# Nanobody design against a bacterial ACT domain-containing protein

The starting design was a 124-residue nanobody (VHH) set against a strand and a neighbouring helix of a bacterial ACT domain-containing protein. All structures here were predicted, and every outcome came from comparing modelled interfaces, with nothing measured.

Target sequence: MIAEPAAKPRTIVVRYEHAIDALDRVASILRRQRVRAEAFTAVASHDRATVQATIMFDSTDKTAARIVALLGRQVGVLAVEDWTSQTEDEADNGDDDSRL

Starting design: QVQLQESGGGLVQAGGSLRLSCATSTHGRKILMQAWFRQAPGKEREFVAVLNLVDDSTDYANSVKNRFTISRDNAKNTVYLQMNSLKPEDTAVYYCAASTFVGPYYRDPSAYNWGQGTQVTVSS

Predicted starting complex, target first:
Amino acid sequence: MIAEPAAKPRTIVVRYEHAIDALDRVASILRRQRVRAEAFTAVASHDRATVQATIMFDSTDKTAARIVALLGRQVGVLAVEDWTSQTEDEADNGDDDSRL
Amino acid sequence: QVQLQESGGGLVQAGGSLRLSCATSTHGRKILMQAWFRQAPGKEREFVAVLNLVDDSTDYANSVKNRFTISRDNAKNTVYLQMNSLKPEDTAVYYCAASTFVGPYYRDPSAYNWGQGTQVTVSS
């Protein structure tokens, strides 16, 4: 038996085509992975052709990777980025700076 | 930004094998997709293979399926293209490509940051 992976805060940014059912399809992935969104902000582009959604949730590394992969295969999704490393590296991990 | 360095190109006889390497580095977000493209003289740059670094899935151009294999090693900063059963039509400059995004348009050259390329020449 190995130790359970710890859940930690995640920030994923998704850009997708501005279709009527696109938001539901993105949110459905979170539900199917049994992840509660702690924040979900979706903003349309200036020309209204695309939407950028910022999604915050807690999960293990494995679940976060699966969500990124599933979002990347979703019809109408143009790009998925994982911003977690940038938002979290300073404070909670005792990162490289604290080791020096 | 993303920095890429290809190596392993050269001259090889038809039917032979060659292994290309691509070392990457970045000053920020992780690279999530790595691909190989190639460009023969007088032709447009064409997709060869992609590795999704998030889930390890791969895809290949039909012309190279079952002959080329994209992979990575434990170092995580190096991606390889194993090219077997090489043919003269495989002659091209091979480019390593990397993206900090995952998305469906991974065959589109505009999705990537680019290396300088390495020449592969397959003689008959």

Numbering runs sequentially along each chain, without an antibody scheme. Edits always refer to the binder, and the target's residues are marked as such.

CDR3 lay along the target's strand. The binder's V102 made a backbone-to-backbone hydrogen bond with target V80, while F101 rested against target A79 and E81, P104 against target V77 and L78, and Y105 against target L78. CDR2 met the helix, with V54 on target A65 and V68, and D55 touching target A69 and forming a salt bridge with target R73. From CDR1, R29 paired with target E81 and leaned on target W83.

## CDR3 on the strand, with CDR1 alongside

Step 1 tried R29K+F101L+Y105R, which underperformed the starting design in silico and was dropped. The edits shortened the cation that paired with target E81 and removed two aromatic rings from the strand, over target A79 and L78. The variant could not be placed confidently, so the loss could not be traced to any one edit.

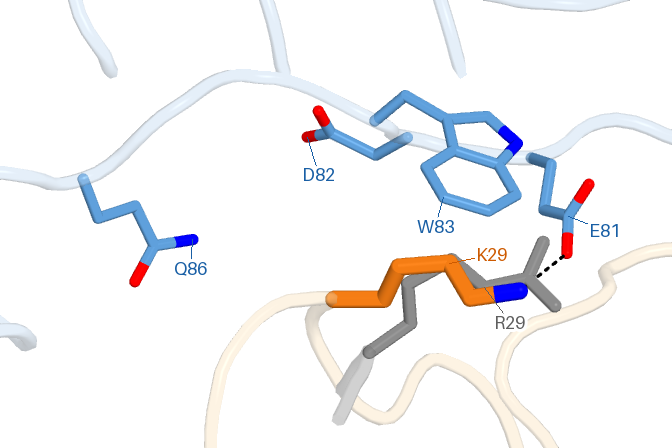
R29K near target E81, D82 and W83, with the old side chain in gray, the new one in orange and the target's residues in blue. Each close-up shows one of several predicted models, with close polar atoms joined by dashes; the text goes by what most predictions agree on, which may be fewer bonds.

Step 2, F101L+V102L+G103T, outperformed the starting design in silico and became the best design so far. L102 kept the backbone bond to target V80 and also reached target V68 on the helix. Where glycine had only grazed the surface, T103 hydrogen-bonded to the backbone of target L78 and lay against target A79. L101 retained the contact with target E81 but gave up the one with A79, and the binder's K30 came near the like-charged target R10. The added hydrophobic contact and hydrogen bond plausibly outweighed these costs, although the edits were not separated.

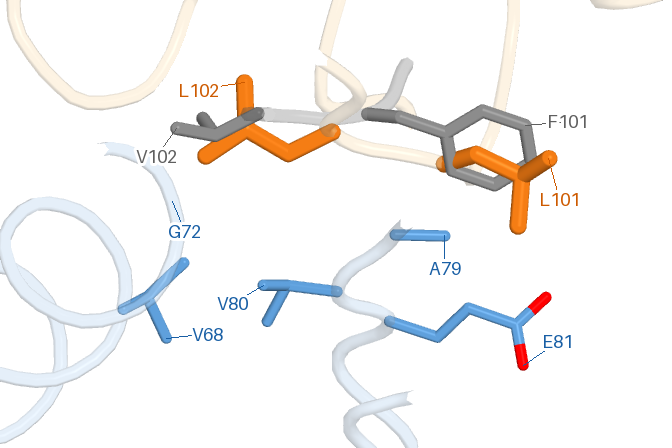
V102L and F101L among target V68, A79, V80 and E81.

In step 3, T26H+R29Y+L102I underperformed the best design so far by a wide margin in silico, with no dependable pose. T26 had made no lasting contact. Tyrosine at 29 could not supply the charge for the salt bridge with target E81, and isoleucine at 102, branching closer to the backbone, may have fitted less well against target V68 and V80. Either could have mattered.

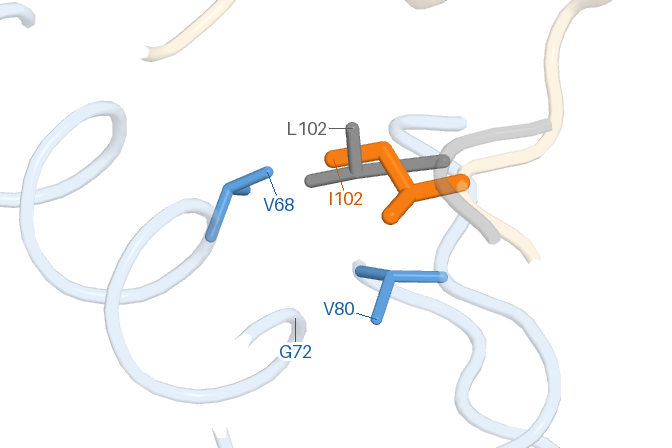
L102I beside target V68, G72 and V80.

Step 4 made the edit I31A, and the design badly underperformed in silico. The contacts did not explain this, since I31 had no stable hold on the target and the variant had no reliable placement. The isoleucine may have supported the shape of CDR1 from within.

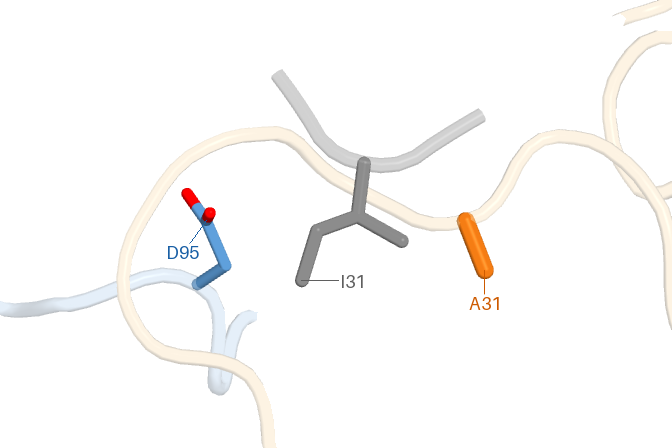
I31A, drawn with target D95.

N52D+L102V+Y105R, in step 5, heavily underperformed in silico and yielded no trustworthy complex. The return to valine probably gave up the reach to target V68, though the starting design had bound in the model with valine there. The other edits added a negative charge at a CDR2 position without steady target contact and replaced the ring on target L78 with a cation. Their separate shares were unknown.

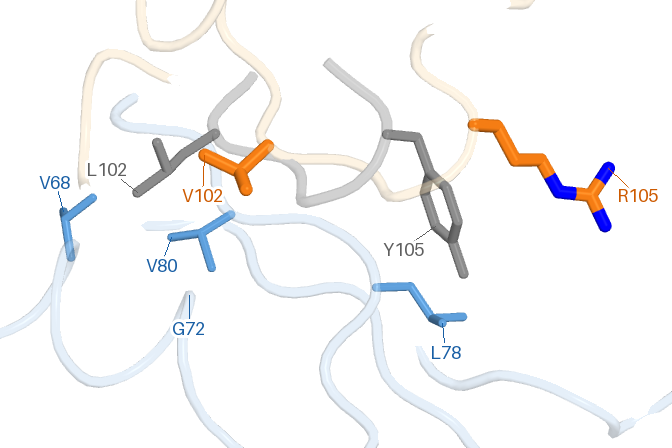
L102V and Y105R with target V68, G72, L78 and V80.

Step 6 introduced L102F, which underperformed severely in silico. Leucine had bridged strand and helix, bonding through its backbone to target V80 while its side chain met target V68. With phenylalanine the pose became uncertain. A rigid ring was probably too bulky for that space, suggesting that hydrophobicity alone was not enough.

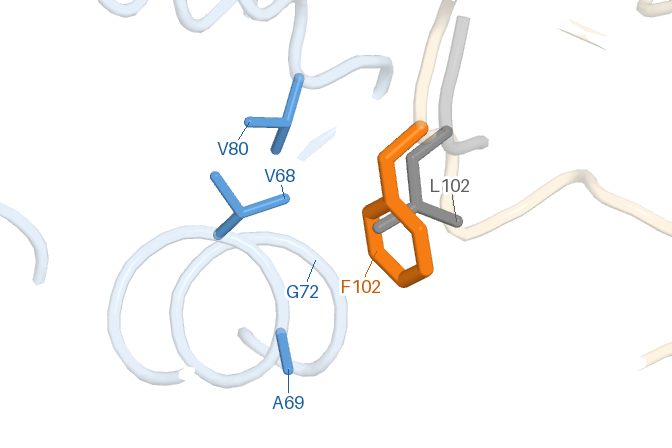
L102F near target V68, A69, G72 and V80.

## CDR2 on the helix and the flank of CDR3

With V54A in step 7, the design outperformed the best so far in silico, and the edit was carried forward. Valine had touched target A65, V68 and A69, whereas alanine touched only A69. Elsewhere, the binder's L32 gained target V68, D55 settled against target A69, and K30 was no longer close to target R10. The smaller side chain apparently let its neighbours seat better on the helix, which was worth more than its own lost contacts.

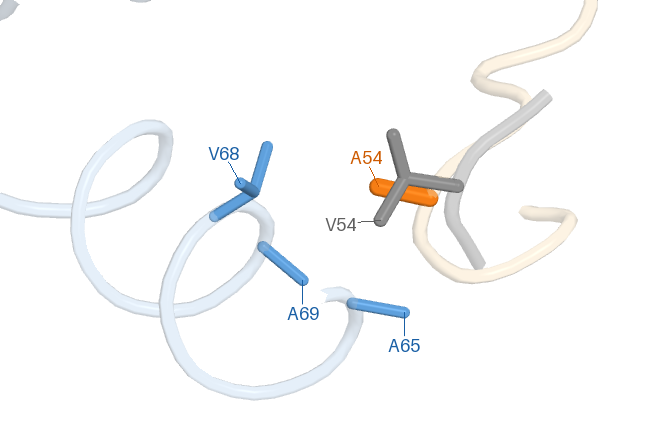
V54A facing target A65, V68 and A69.

Step 8 tested Y105R, which roughly matched the best design so far in silico and was not kept. Tyrosine had rested on target L78, and arginine found no regular partner. That ring contact therefore seemed dispensable, and Y105R looked a less likely cause of the losses in steps 1 and 5, though those had different backgrounds.

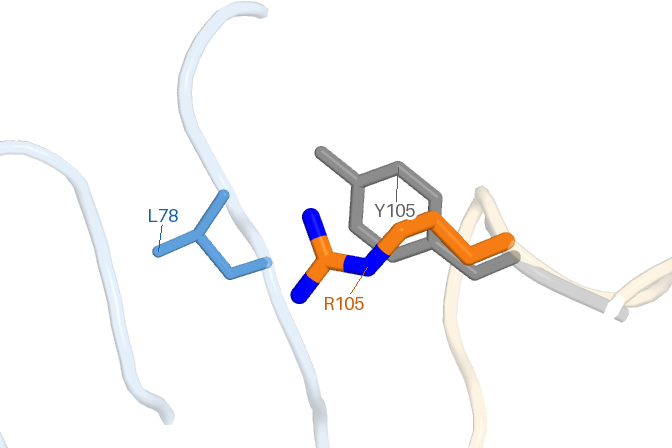
Y105R next to target L78.

D55S followed in step 9 and underperformed by a large margin in silico. Aspartate had sat against target A69 and paired with target R73. Serine is shorter and uncharged, so it could not keep the salt bridge, and the prediction no longer settled on a pose. This pointed to the charge pair as an anchor on the helix.

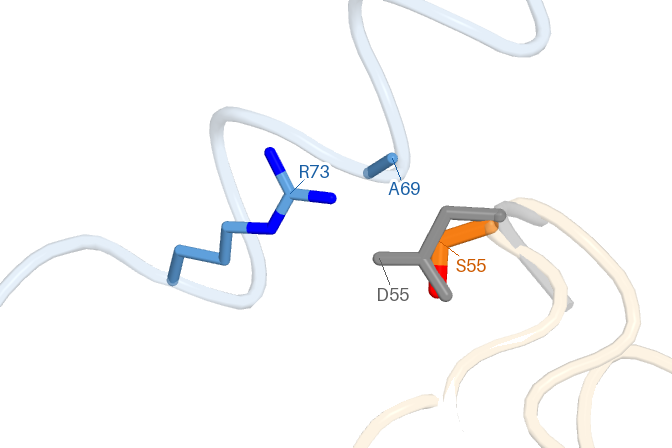
D55S laid onto the earlier design's pose, beside target A69 and R73.

## CDR1 along the acidic end of the strand

Step 10 combined K30Q+L32R+T100V and strongly underperformed in silico, leaving no credible placement. K30 had formed a salt bridge with target D82, which neutral glutamine could not reproduce. L32 had lain against target V68 and E81, where arginine offered a possible partner for the acid but a poor one for the valine. T100 had only brushed target V80 and E81. The CDR1 edits were the likelier culprits, but neither was isolated.

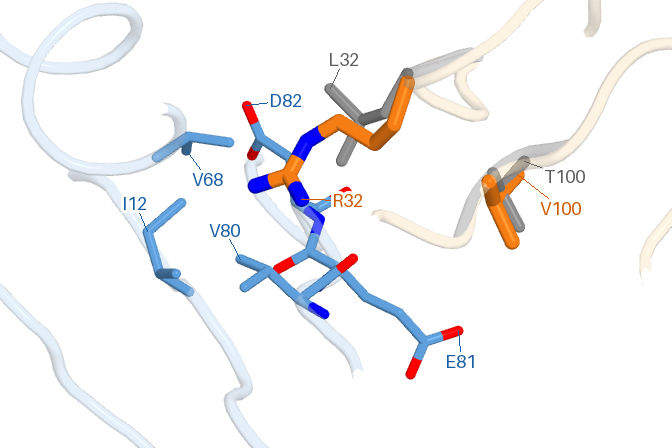
L32R and T100V laid onto the earlier design's pose, near target V68, V80, E81 and D82.

For step 11 the edits were G28L+D55F+Y105W, and the result greatly underperformed in silico. All three added bulk: at a glycine that skimmed target Q86, at the aspartate paired with target R73, and at the ring on target L78. No convincing pose emerged. Given step 9, losing the acid at 55 could have been enough by itself.

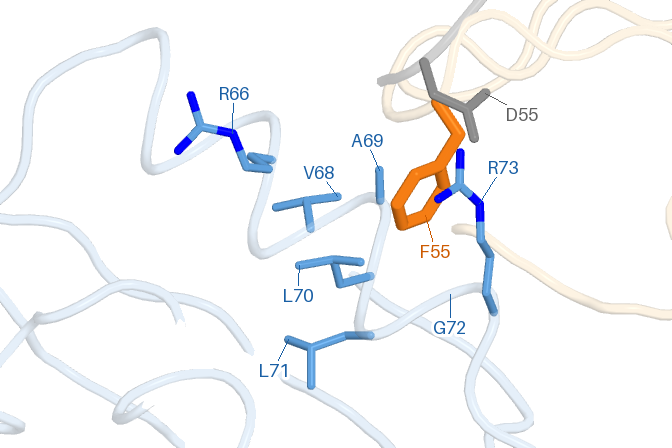
D55F laid onto the earlier design's pose, near target V68, A69, G72 and R73.

Step 12 brought G28N+R29K+L53M, which outperformed the best design so far in silico and took its place. The pose shifted. N28 lay against target W83, where glycine had merely been near target Q86. K29 preserved arginine's salt bridge with target E81 and its contact with target W83, and also nestled against E81. M53, like the leucine before it, stayed out of steady contact.

The binder's K30 gained a backbone-to-backbone hydrogen bond with target D82, and L32 also reached D82. In exchange, K30 again approached target R10, and L101 lost a contact with target A79. A closer fit of CDR1 along the strand was the likely benefit, with no single edit proven responsible. R29K and F101L were now both in the best design so far, so neither was inherently harmful despite step 1.

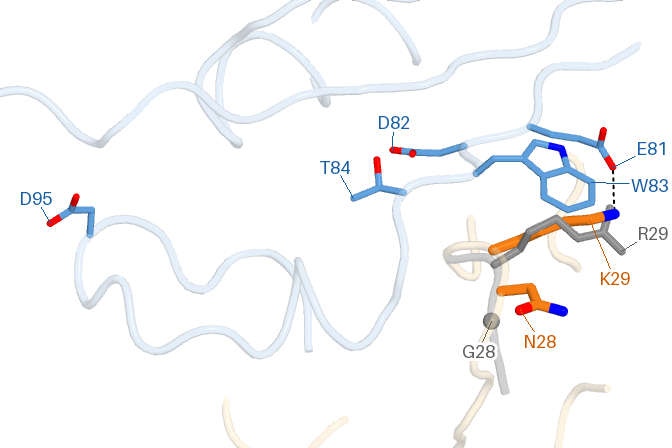
R29K and G28N near target E81, D82, W83 and T84.

## The helix face and the surrounding loops

Step 13 applied A54V, which underperformed in silico. Alanine had by then been touching target V68 and A69. Valine added target A65, and L101 regained target A79, but L32 lost target V68 and D55 lost target A69. Those were the contacts gained in step 7, which strengthened the inference that bulk at 54 held neighbouring residues off the helix.

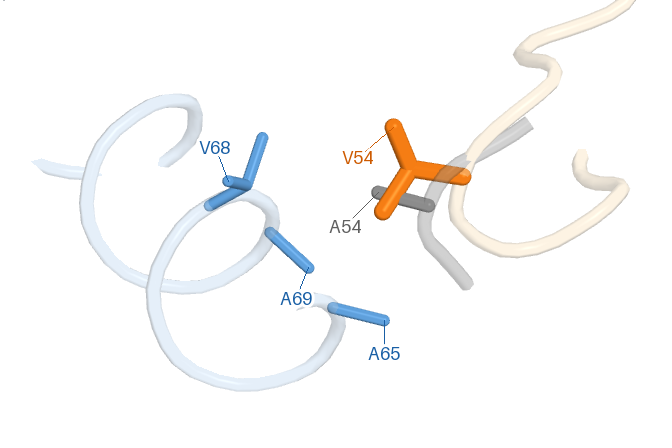
A54V against target A65, V68 and A69.

In step 14, N28G+Q34A+P104N underperformed in silico by a long way, and the pose moved. Glycine at 28 gave up the firm contact with target W83, only skimming it and nearby residues. Asparagine at 104 lost proline's hold on target L78 and just grazed target G72 and V77. Position 34 had no steady contact either way. The interface thus loosened at both ends of the strand, and losing proline's rigidity may also have unsettled CDR3.

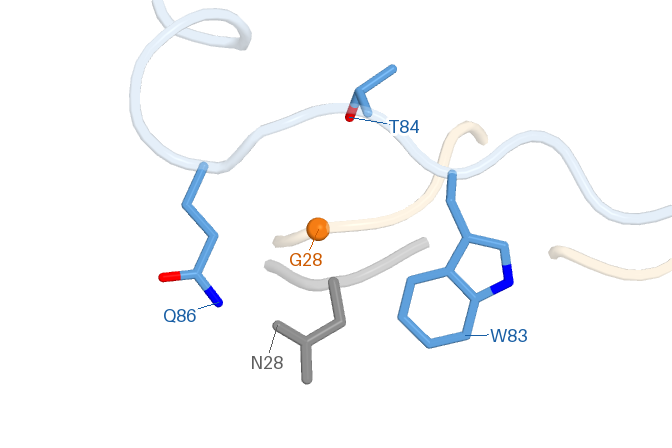
N28G with target W83, T84 and Q86.

L32Y, in step 15, underperformed drastically in silico and could not be positioned with confidence. Leucine had fitted among target V68, E81 and D82. The larger, polar-tipped tyrosine probably crowded this junction of helix and strand. Together with the arginine variant of step 10, it suggested a preference for a compact aliphatic side chain.

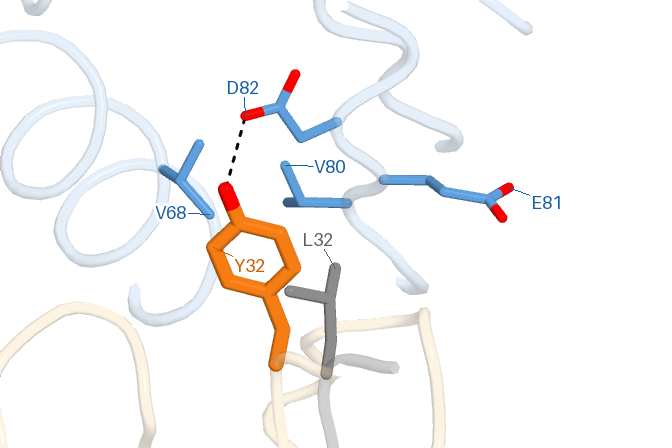
L32Y among target V68, V80, E81 and D82.

Step 16 tried T26I+D55E+L102H, which substantially underperformed in silico and gave no reliable complex. T26 had been only marginally near target Q86. Glutamate kept the charge facing target R73 but lengthened the side chain, while histidine put a polar ring where leucine had met target V68. Since a ring at 102 had already fared poorly, this step could not show whether glutamate alone was tolerated.

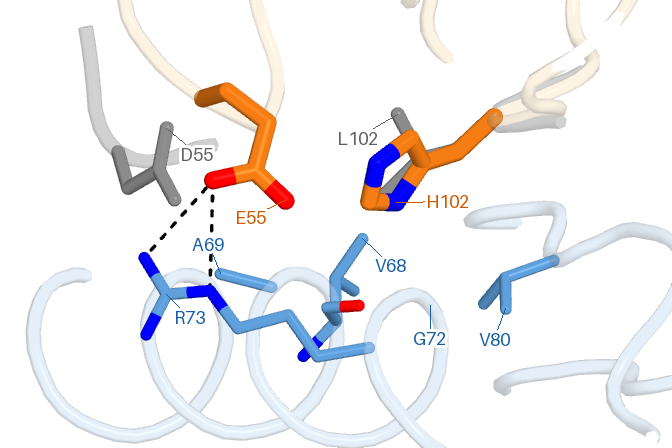
L102H and D55E near target V68, A69, R73 and V80.

Step 17 made the edit D55Y, and it sharply underperformed in silico. An aromatic ring can stack against arginine, yet tyrosine produced no secure pose in place of the aspartate that had met target A69 and R73. With both a small and a large neutral residue failing as single edits, the negative charge seemed the likeliest requirement.

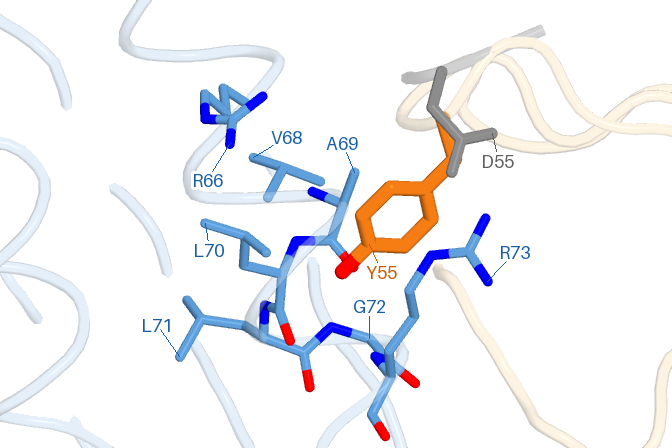
D55Y laid onto the earlier design's pose, near target A69, G72 and R73.

Q34A, in step 18, underperformed in silico and was not kept. Neither side chain made steady contact with the target, so the interface offered no explanation. Glutamine may have helped support the binding loops. This edit could also have contributed to the larger loss in step 14.

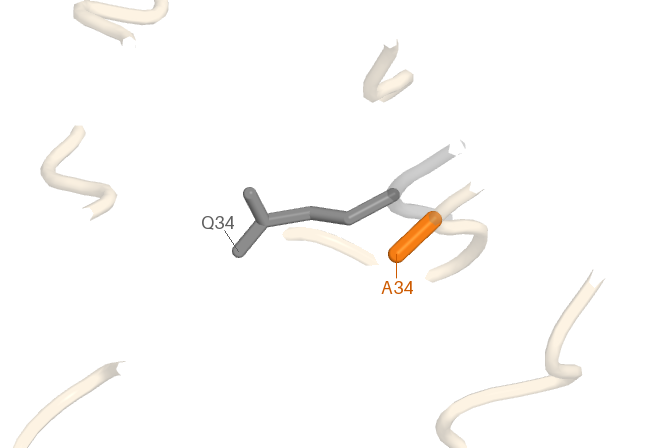
Q34A, with no target residue close enough to be drawn.

## What the target wants from a binder

The best design overall came from step 12 and carried G28N+R29K+L53M+V54A+F101L+V102L+G103T. It far outperformed the starting design in silico, although its predicted interface was only moderately confident.

Final design: QVQLQESGGGLVQAGGSLRLSCATSTHNKKILMQAWFRQAPGKEREFVAVLNMADDSTDYANSVKNRFTISRDNAKNTVYLQMNSLKPEDTAVYYCAASTLLTPYYRDPSAYNWGQGTQVTVSS

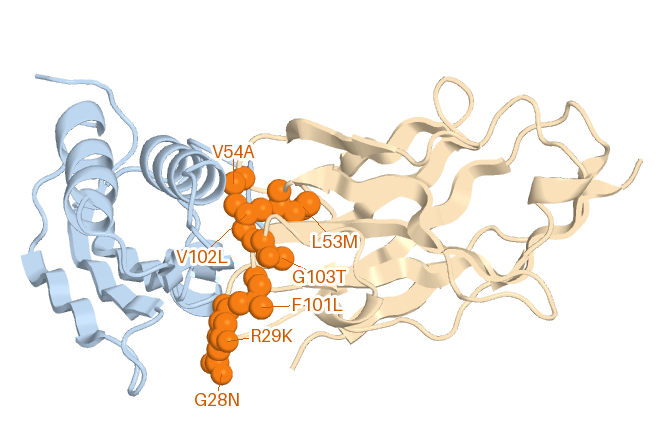
The whole final complex, with the target in pale blue, the binder in pale orange and the side chains that differ from the start as orange spheres.

The predictions favored a binder that gripped the strand and the helix together. Along the strand, binder positions 103, 102 and 30 hydrogen-bonded to the backbone of target L78, V80 and D82, respectively. Leucines at 32 and 102 shared target V68. On the helix, the preferred pairing was a small alanine at 54 beside an aspartate at 55 that met target R73, an anchor supported by two single edits.

The favored design also answered target E81 and D82 with lysines at 29 and 30, and placed N28 on target W83, L101 on target E81 and P104 on target L78. Those choices, like T103, rested on combined edits and were less certain. The closeness of the binder's K30 to target R10 remained a possible liability, while position 105 tolerated losing its ring.

The predictions argued against aromatic rings at 32 or 102, extra bulk at 54 and neutral residues at 55. They also disfavored trimming the binder's I31 or Q34 to alanine, even though neither held the target directly.